User: The target is a gammaproteobacterial antitoxin Xre-like helix-turn-helix domain-containing protein.

Target sequence: MYNQDVTARRGIAQLALKGFFNMASRWQLTRPEAMTLLGLTATSTYANWKNGKTGTIPRDTLERISYLLNIDDSLRAYLPTDTAIIQRLRHPQTPHEKSTSFIERMLQGNVIDIYLVQQELLQHGEQARKQAG

Starting antibody Fv, numbered sequentially along each chain: VH: QVQLVQSGAEVKKPGSSVKVSCKASGGTFSTSKMHWVRQAPGQGLEYLGYIFPEAGDTNYNEKFKGRVTITADKSTSTAYMELSSLRSEDTAVYYCARDSNRGIFIDIEYWGQGTMVTVSS VL: DVVMTQSPLSLPVTLGQPASISCRSSQSLELLLIIGKFYWFQQRPGQSPRRLIYKVSNRDSGVPDRFSGSGSGTDFTLKISRVEAEDVGVYYCMQALLDTVTFGQGTKLEIK

Predicted starting complex, target first:
Amino acid sequence: MYNQDVTARRGIAQLALKGFFNMASRWQLTRPEAMTLLGLTATSTYANWKNGKTGTIPRDTLERISYLLNIDDSLRAYLPTDTAIIQRLRHPQTPHEKSTSFIERMLQGNVIDIYLVQQELLQHGEQARKQAG
Amino acid sequence: QVQLVQSGAEVKKPGSSVKVSCKASGGTFSTSKMHWVRQAPGQGLEYLGYIFPEAGDTNYNEKFKGRVTITADKSTSTAYMELSSLRSEDTAVYYCARDSNRGIFIDIEYWGQGTMVTVSS
Amino acid sequence: DVVMTQSPLSLPVTLGQPASISCRSSQSLELLLIIGKFYWFQQRPGQSPRRLIYKVSNRDSGVPDRFSGSGSGTDFTLKISRVEAEDVGVYYCMQALLDTVTFGQGTKLEIK
């Protein structure tokens, strides 16, 4: 009968945003980059979220954060420093896509762009764990 | 190479408190979470909570909120779990467990040997 | 309040035969798709739990090929292709929704 699901979603939202802003700082994202990855256009909303002043957040924002945190997790499986992670994100990935980095692909602004990068990096992270083992 | 060594078994009276220690070696203590899980005799695993030693951030299972306190000492690479107002139902093996995820997600990988805490009159 | 339901709770198996353990989450599909992580642990008699499978299907170091994990959404499965004597023990699924951890009740695997 009561709104326990709403309370759980608010707690998860606050935790997800805390994780996102920790990641954003470690990736050295600019505010426009971070806003684009969150799907935000309003700087006042961004400021509130960064300061932990939020209720619930949109579903697509939770999806974006989830994919971004999975990307970070995959990168940390085989890259030991934040510097290496930043270089990997900003450097073009293949000769065919030499002008396009992971971060540039994600900054196109759609949830699917982040998801596809997640899928590529999941495979890289799993290969790295198997080779280390 | 992560190893977790816990303090020895304890026998406690109802109403008292217990503090179990877990010393970590190998890996990086401050930047990975330390979890606490218990197992009553013949029962399943029950999650208590974690600490992130670098920031001192804790998260507790709501069932134990108010009775459980998890702390860490970075200088000795040791985490502690204290459970107060003990009851016979708190009789269990208490495990510490090391997270392998350095980000926000949980990935419990390494477990201590367990500490038997017996609460009896 | 997340509940992880394992089936069966008791699994007697003939040596050399396959075994299958199911785990189902009561959590809403929306939250599981966004933030859910899924794991299997093995606990041999008298021992601490050991991580067996991480992130649904990845075997931990030193885990034999006969173990495999699969699943998505709310339903997950651990399979053992050919049970050996050393596989006796209790198997637990675990779900993590960011920092919220829930274990299944356990499945006791025994050799008949």
């Amino acid at each position: 009968m009561y709104n326990q699901d709403v309370t759980a979603r608010r707690g998860i939202a606050q935790l997800a945003l805390k994780g996102f802003f920790n990641m954003a700082s470690r990736w050295q994202l600019t505010r426009p980059e971070a806003m684009t990855l969150l799907g935000l256009t309003a700087t006042s909303t961004y400021a509130n979220w960064k300061n932990g002043k939020t209720g619930t957040i949109p579903r697509d924002t939770l999806e974006r954060i989830s994919y971004l945190l999975n990307i970070d997790d995959s990168l940390r499986a085989y890259l030991p420093t934040d510097t290496a992670i930043i270089q990997r994100l900003r450097h073009p990935q293949t000769p065919h896509e030499k002008s396009t980095s992971f971060i540039e692909r994600m900054l196109q602004g759609n949830v699917i762009d982040i998801y596809l990068v997640q899928q590529e990096l999941l495979q890289h992270g799993e290969q790295a764990r198997k080779q280390a083992g | 190479q992560v190893q977790l060594v816990q303090s020895g078994a304890e026998v406690k009276k109802p109403g008292s408190s217990v503090k179990v220690s877990c010393k970590a070696s190998g890996g990086t203590f401050s930047t990975s979470k330390m979890h606490w899980v218990r197992q009553a005799p013949g029962q399943g695993l029950e999650y208590l909570g974690y600490i992130f030693p670098e920031a001192g951030d804790t998260n507790y299972n709501e069932k134990f909120k108010g009775r459980v306190t998890i702390t860490a000492d970075k200088s000795t690479s040791t985490a502690y779990m204290e459970l107060s107002s003990l009851r016979s139902e708190d009789t269990a093996v208490y495990y510490c467990a090391r997270d392998s995820n350095r980000g926000i997600f949980i990935d419990i990988e390494y477990w201590g040997q367990g500490t038997m805490v017996t609460v009896s009159s | 309040d997340v509940v992880m339901t394992q089936s069966p709770l008791s699994l007697p198996v003939t040596l050399g035969q396959p075994a299958s353990i199911s785990c189902r989450s009561s959590q809403s599909l929306e939250l599981l798709l966004i933030i859910g992580k899924f794991y299997w642990f093995q606990q041999r008699p008298g021992q601490s739990p050991r991580r067996l499978i991480y992130k649904v299907s990845n075997r931990d170091s030193g885990v034999p090929d006969r173990f495999s994990g699969s699943g998505s959404g709310t339903d997950f499965t651990l399979k053992i292709s050919r049970v050996e004597a050393e596989d006796v023990g209790v198997y637990y699924c675990m779900q993590a929704l960011l920092d919220t951890v829930t274990f299944g009740q356990g499945t006791k695997l025994e050799i008949k």

All structures and outcomes here are computed predictions, not measurements.

VH F105 rests against target L69, and VL L98 against target L15. Does the VH F105R/VL L98E variant bind less well than the starting baseline?

Model: Yes, it is predicted to bind far less well, and no reliable pose emerges. Putting charges against two leucines probably spoils the hydrophobic packing.

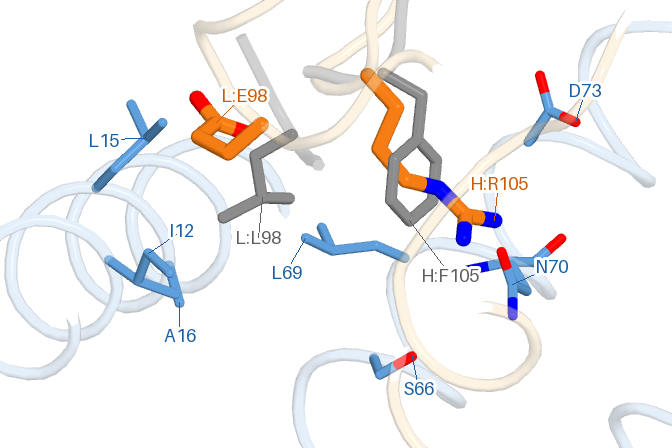
VH F105R/VL L98E on the baseline pose, with old side chains gray, new ones orange and target residues, including L15 and L69, blue. In every panel, a dashed line is a polar contact in that particular model; the text follows the consensus of the predictions, so the two can differ.

User: VL Y54, in the framework, lies against target R129. Would VL Y54N/L98V strengthen the grip?

Model: No, predicted binding stays roughly where it was, so the baseline stands. VL N54 loses touch with the target, while in a shifted pose VL V98 meets target L15 and G19, and VL I35 reaches target A16. Valine seems to preserve the nonpolar contact.

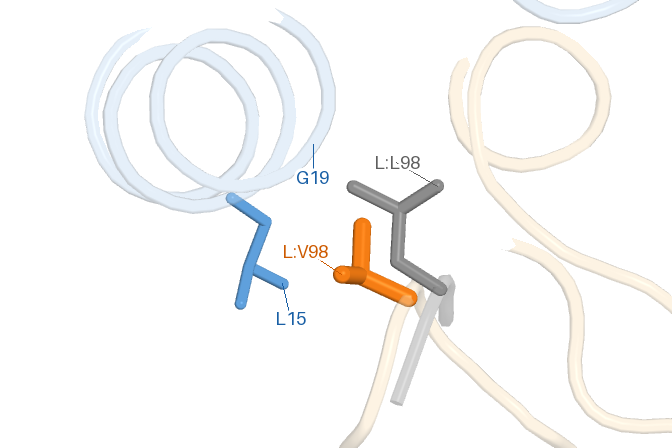
VL L98V near target L15 and G19, with the old binder overlaid on the new pose.

User: VH A55, in CDR-H2, has no lasting contact. How does VH A55S/VL L98Q affect the favorability of binding?

Model: It is predicted to go down. No dependable pose is available to explain why, but polar glutamine may be a poor partner for target L15.

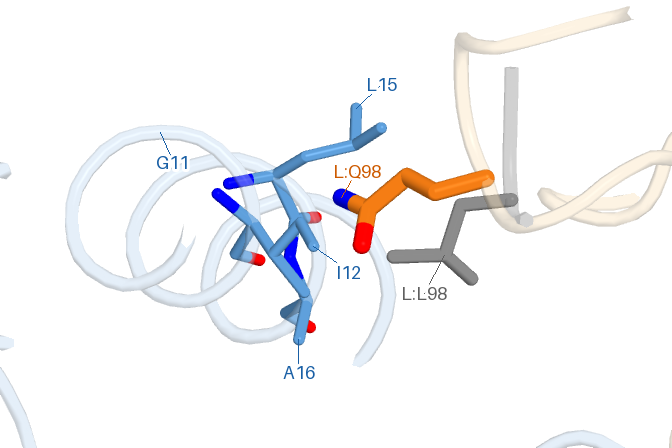
VL L98Q on the baseline pose, near target I12, L15 and A16.

User: VL E30 forms a salt bridge with target R59. Does binding survive VL E30D/L98D intact?

Model: No, it is expected to weaken, and the pose is uncertain. The shorter VL D30 might miss its partner, and VL D98 would bring a charge to a nonpolar patch.

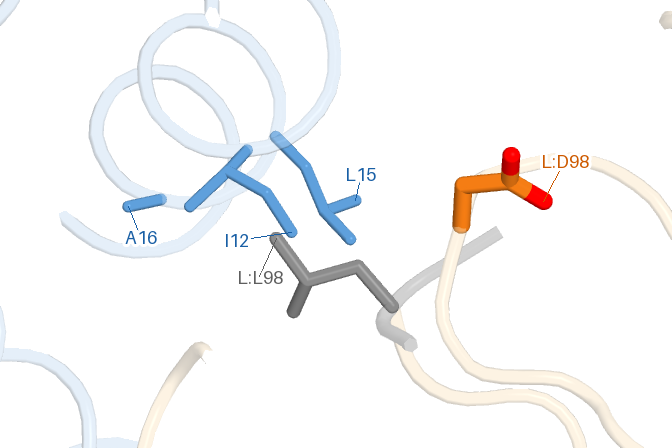
VL L98D near target I12, L15 and A16.

User: Neither VH A55 nor VL N58 holds on to the target. Does VH A55Y/VL N58G improve complementarity?

Model: Yes, modelled binding improves, and this becomes the baseline. VH Y55 lies against target R26 and D82 and hydrogen-bonds to the latter. As the pose shifts, VH D57 forms a salt bridge with target R26 and VH R102 meets target R76. Tyrosine plausibly spans a gap that alanine cannot, though VL G58, still out of contact, could help indirectly.

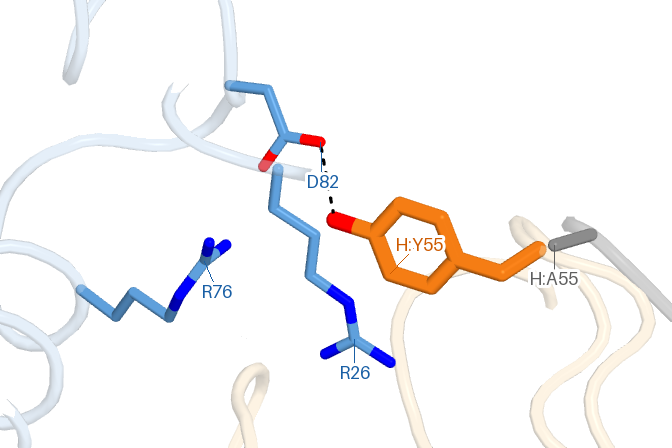
VH A55Y near target R26, R76 and D82, with the old binder overlaid on the new pose.

User: VL I34, in CDR-L1, now touches target L62 and S66. What's the verdict on changing it along with that tyrosine, in VH Y55D/VL I34V?

Model: Unfavorable: weaker predicted binding. VH D55 makes no stable contact, the bridge from VH D57 to target R26 disappears, and VL V34 keeps only target S66. Aspartate lacks the ring's packing surface and may be repelled by target D82.

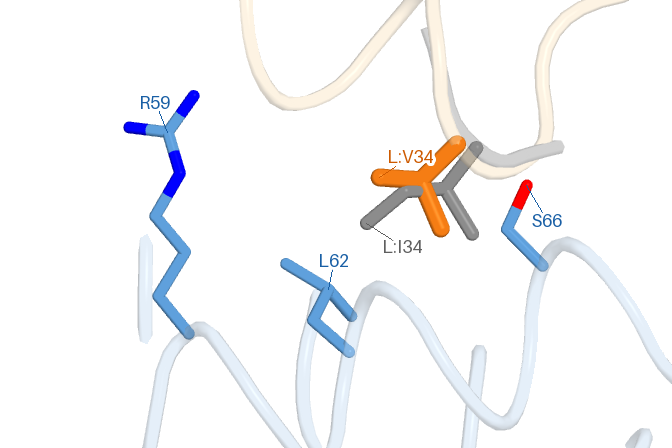
VL I34V near target R59, L62 and S66.

User: VH I104, in CDR-H3, sits against target G19, N22 and M23, while VL T100 grazes target L15. Does VH I104S/VL T100L bind less well than the baseline?

Model: No, it is predicted to bind better, and both changes carry forward. VL L100 packs against target L15, while VH S104 only brushes target G19, R26 and L69. The pose moves, adding a hydrogen bond from VH Y55 to target R76 and breaking the salt bridge from VL K55 to target D73. Leucine may improve hydrophobic coverage while serine leaves room to settle.

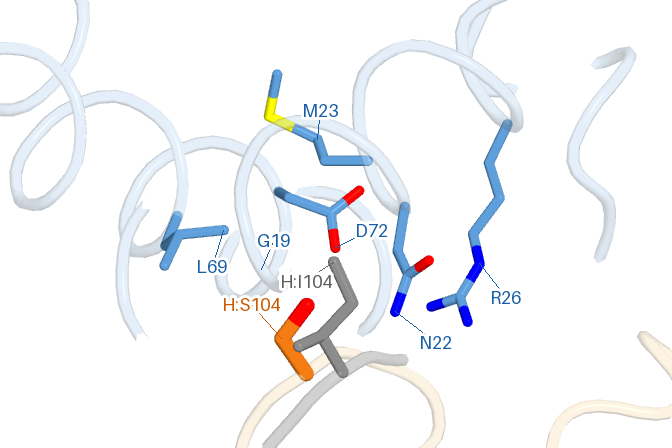
VH I104S near target G19, N22, M23, R26 and L69.

User: In this baseline VL I34 touches target L62, and VH S32, in CDR-H1, has no regular partner. Would VH S32G/VL I34G strengthen the grip?

Model: Yes, computed binding strengthens, making this the baseline. VH G32 stays out of contact and VL G34 only skims target S66 and N70, but in the adjusted pose VL I35 meets target S66 and VL L97 meets target I12. Glycine's small size and flexible backbone may let other residues fit better.

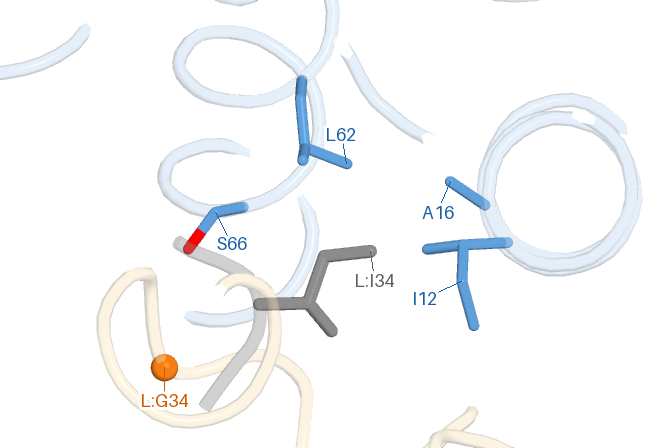
VL I34G near target I12, A16, L62 and S66.

User: VH Y55 now engages target R26, R76 and D82, and VH F105 covers target L69, N70 and D73. How does VH Y55P/F105L affect the favorability of binding?

Model: It drops sharply in the prediction. VH P55 has no lasting contact, and VH L105 keeps target L69 and D73 but loses N70. The pose shifts, parting VH D57 from target R26 and VH N59 from target K18. Losing both rings probably costs packing, and proline may also distort CDR-H2.

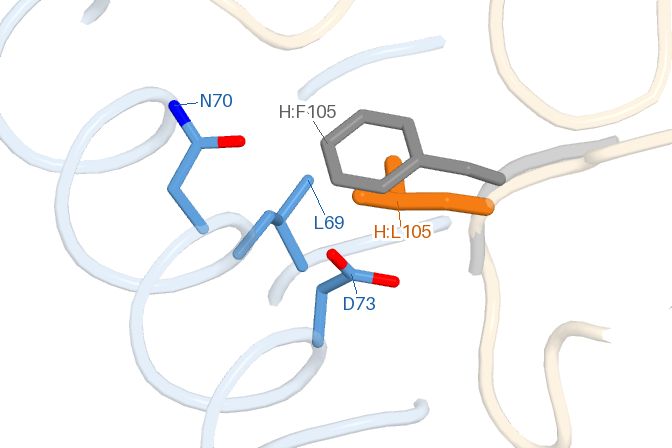
VH F105L near target L69, N70 and D73.

User: Does binding survive VH Y55S/VL G34L, which replaces the same tyrosine and the glycine skimming target S66 and N70?

Model: No, modelled binding weakens. VH S55 is out of contact, and VH D57 again loses target R26. VL L34 rests on target S66, but VL L33 loses its backbone hydrogen bond there. Serine seems too short to stand in for tyrosine, and leucine may crowd CDR-L1.

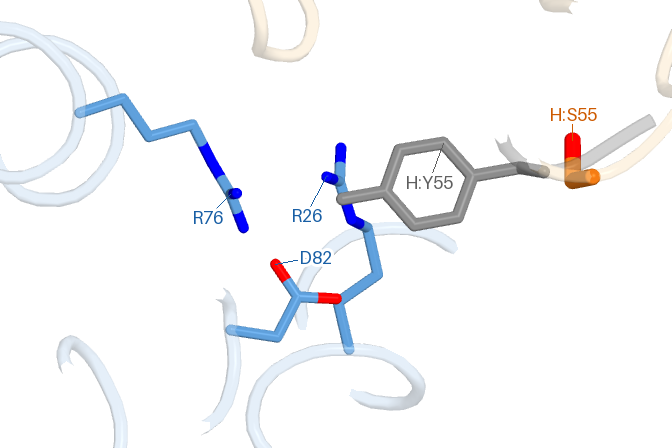
VH Y55S near target R26, R76 and D82.

User: VH R102 hydrogen-bonds to the backbone of target R76, L79 and P80, and VL L98 nestles among target L15, A16 and L69. Does VH R102K/VL L98K improve complementarity?

Model: No, predicted binding worsens greatly. In an altered pose, VH K102 merely grazes target R26 and R76, and VL K98 lies against target G19 instead of the leucines. Lysine keeps arginine's charge but apparently cannot reproduce its spread of hydrogen bonds, and it probably suits the hydrophobic site poorly.

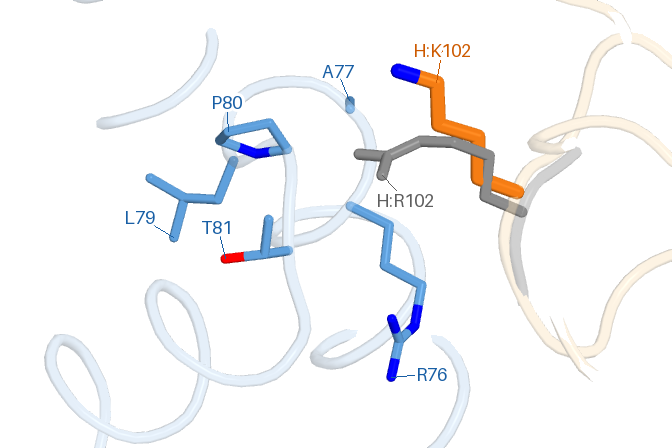
VH R102K near target R76, L79 and P80.

User: VL D99 forms a salt bridge with target K18. What's the verdict on VH R102D/VL D99N?

Model: Unfavorable: much weaker computed binding. VH D102 gains salt bridges to target R26 and R76, but gives up arginine's bonds to the target backbone and sits near negatively charged target D82. VL N99 loses its bridge, and as the pose shifts VH N101 lets go of target D73. The new charge pairs apparently cannot repay those losses.

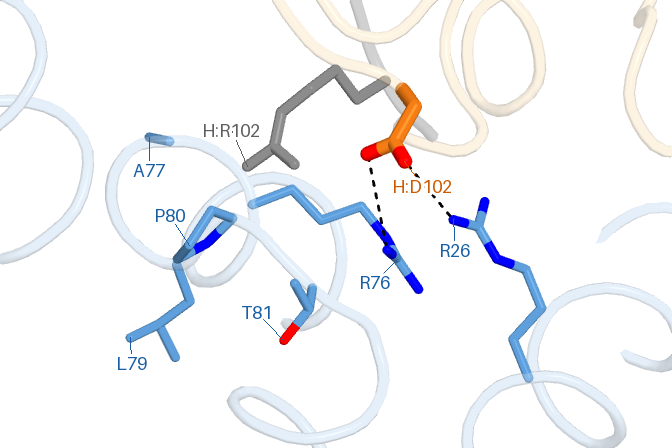
VH R102D near target R26, R76, L79 and P80.

User: In the baseline, VH N101 hydrogen-bonds to target D73, which VH F105 also touches. Does VH N101R/F105R bind less well?

Model: Yes, far less well, by prediction. VH R101 forms a salt bridge with target D73 but approaches target R129, while VH R105 hydrogen-bonds to target N70 and D73. The pose moves, separating VL L98 from target L69 and VL D99 from target K18. Charge repulsion and lost packing on target L69 are both plausible causes.

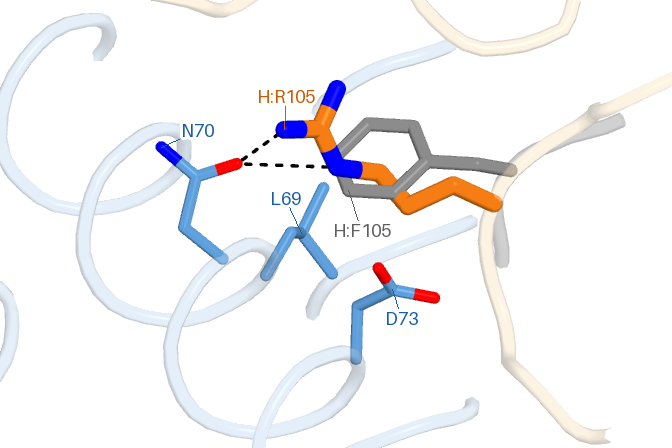
VH F105R near target L69, N70 and D73.

User: VH S104 lightly touches target G19, R26, L69 and D72. Would VH N101R/S104W strengthen the grip?

Model: No, the predicted grip is much weaker. VH R101 again pairs with target D73 close to target R129, VH W104 presses against target N22, R26 and L69, and VL L97 loses target L15. Repulsion, excess bulk or both may be responsible; the contacts alone do not explain so large a drop.

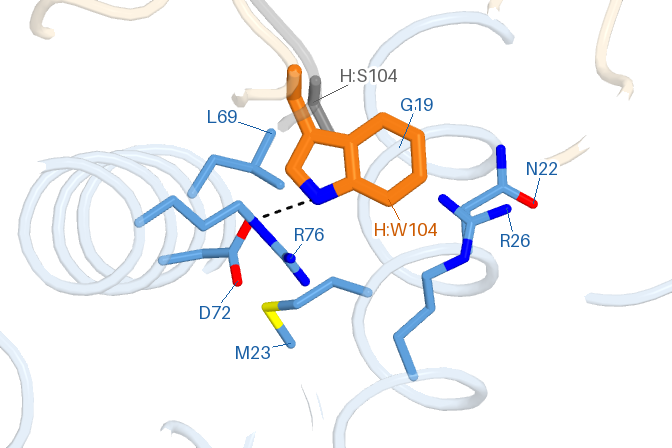
VH S104W near target G19, N22, R26 and L69.

User: Which design is best overall?

Model: The one carrying VH S32G/A55Y/I104S and VL I34G/N58G/T100L. It is predicted to bind far better than the start, with a confidently modelled interface.

Its sequence: VH: QVQLVQSGAEVKKPGSSVKVSCKASGGTFSTGKMHWVRQAPGQGLEYLGYIFPEYGDTNYNEKFKGRVTITADKSTSTAYMELSSLRSEDTAVYYCARDSNRGSFIDIEYWGQGTMVTVSS VL: DVVMTQSPLSLPVTLGQPASISCRSSQSLELLLGIGKFYWFQQRPGQSPRRLIYKVSGRDSGVPDRFSGSGSGTDFTLKISRVEAEDVGVYYCMQALLDLVTFGQGTKLEIK

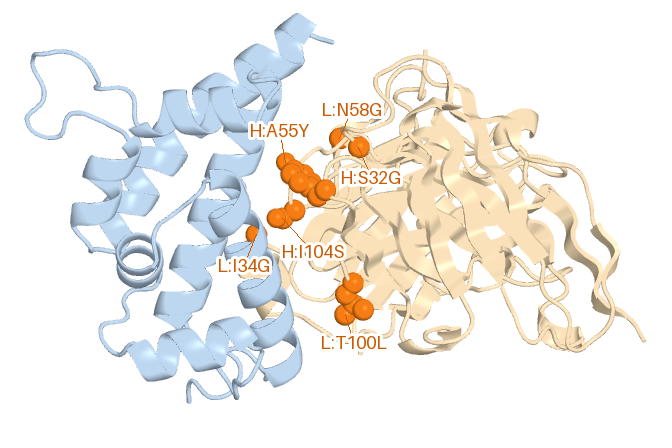
The whole complex, with the target pale blue, the binder pale orange and side chains that differ from the start as orange spheres.

User: What does this target want from a binder?

Model: The changes come in pairs, so each position's role is an inference. The predictions favor nonpolar CDR-L3 side chains over target I12, L15 and A16: leucine at VL 97, 98 and 100, with valine apparently tolerated at VL 98. They favor aromatic rings at VH Y55, against target R26 and D82, and at VH F105, against target L69.

Around these, they favor well-placed polar partners: VH R102 for the target backbone near P80, VH N101 for target D73, VH D57 for target R26 and VL D99 for target K18. Small residues appear to suit VH 104 and VL 34.

They argue against charged or polar residues at VL 98, removing either ring, replacing VH R102, and arginine at VH 101, even where a new salt bridge forms.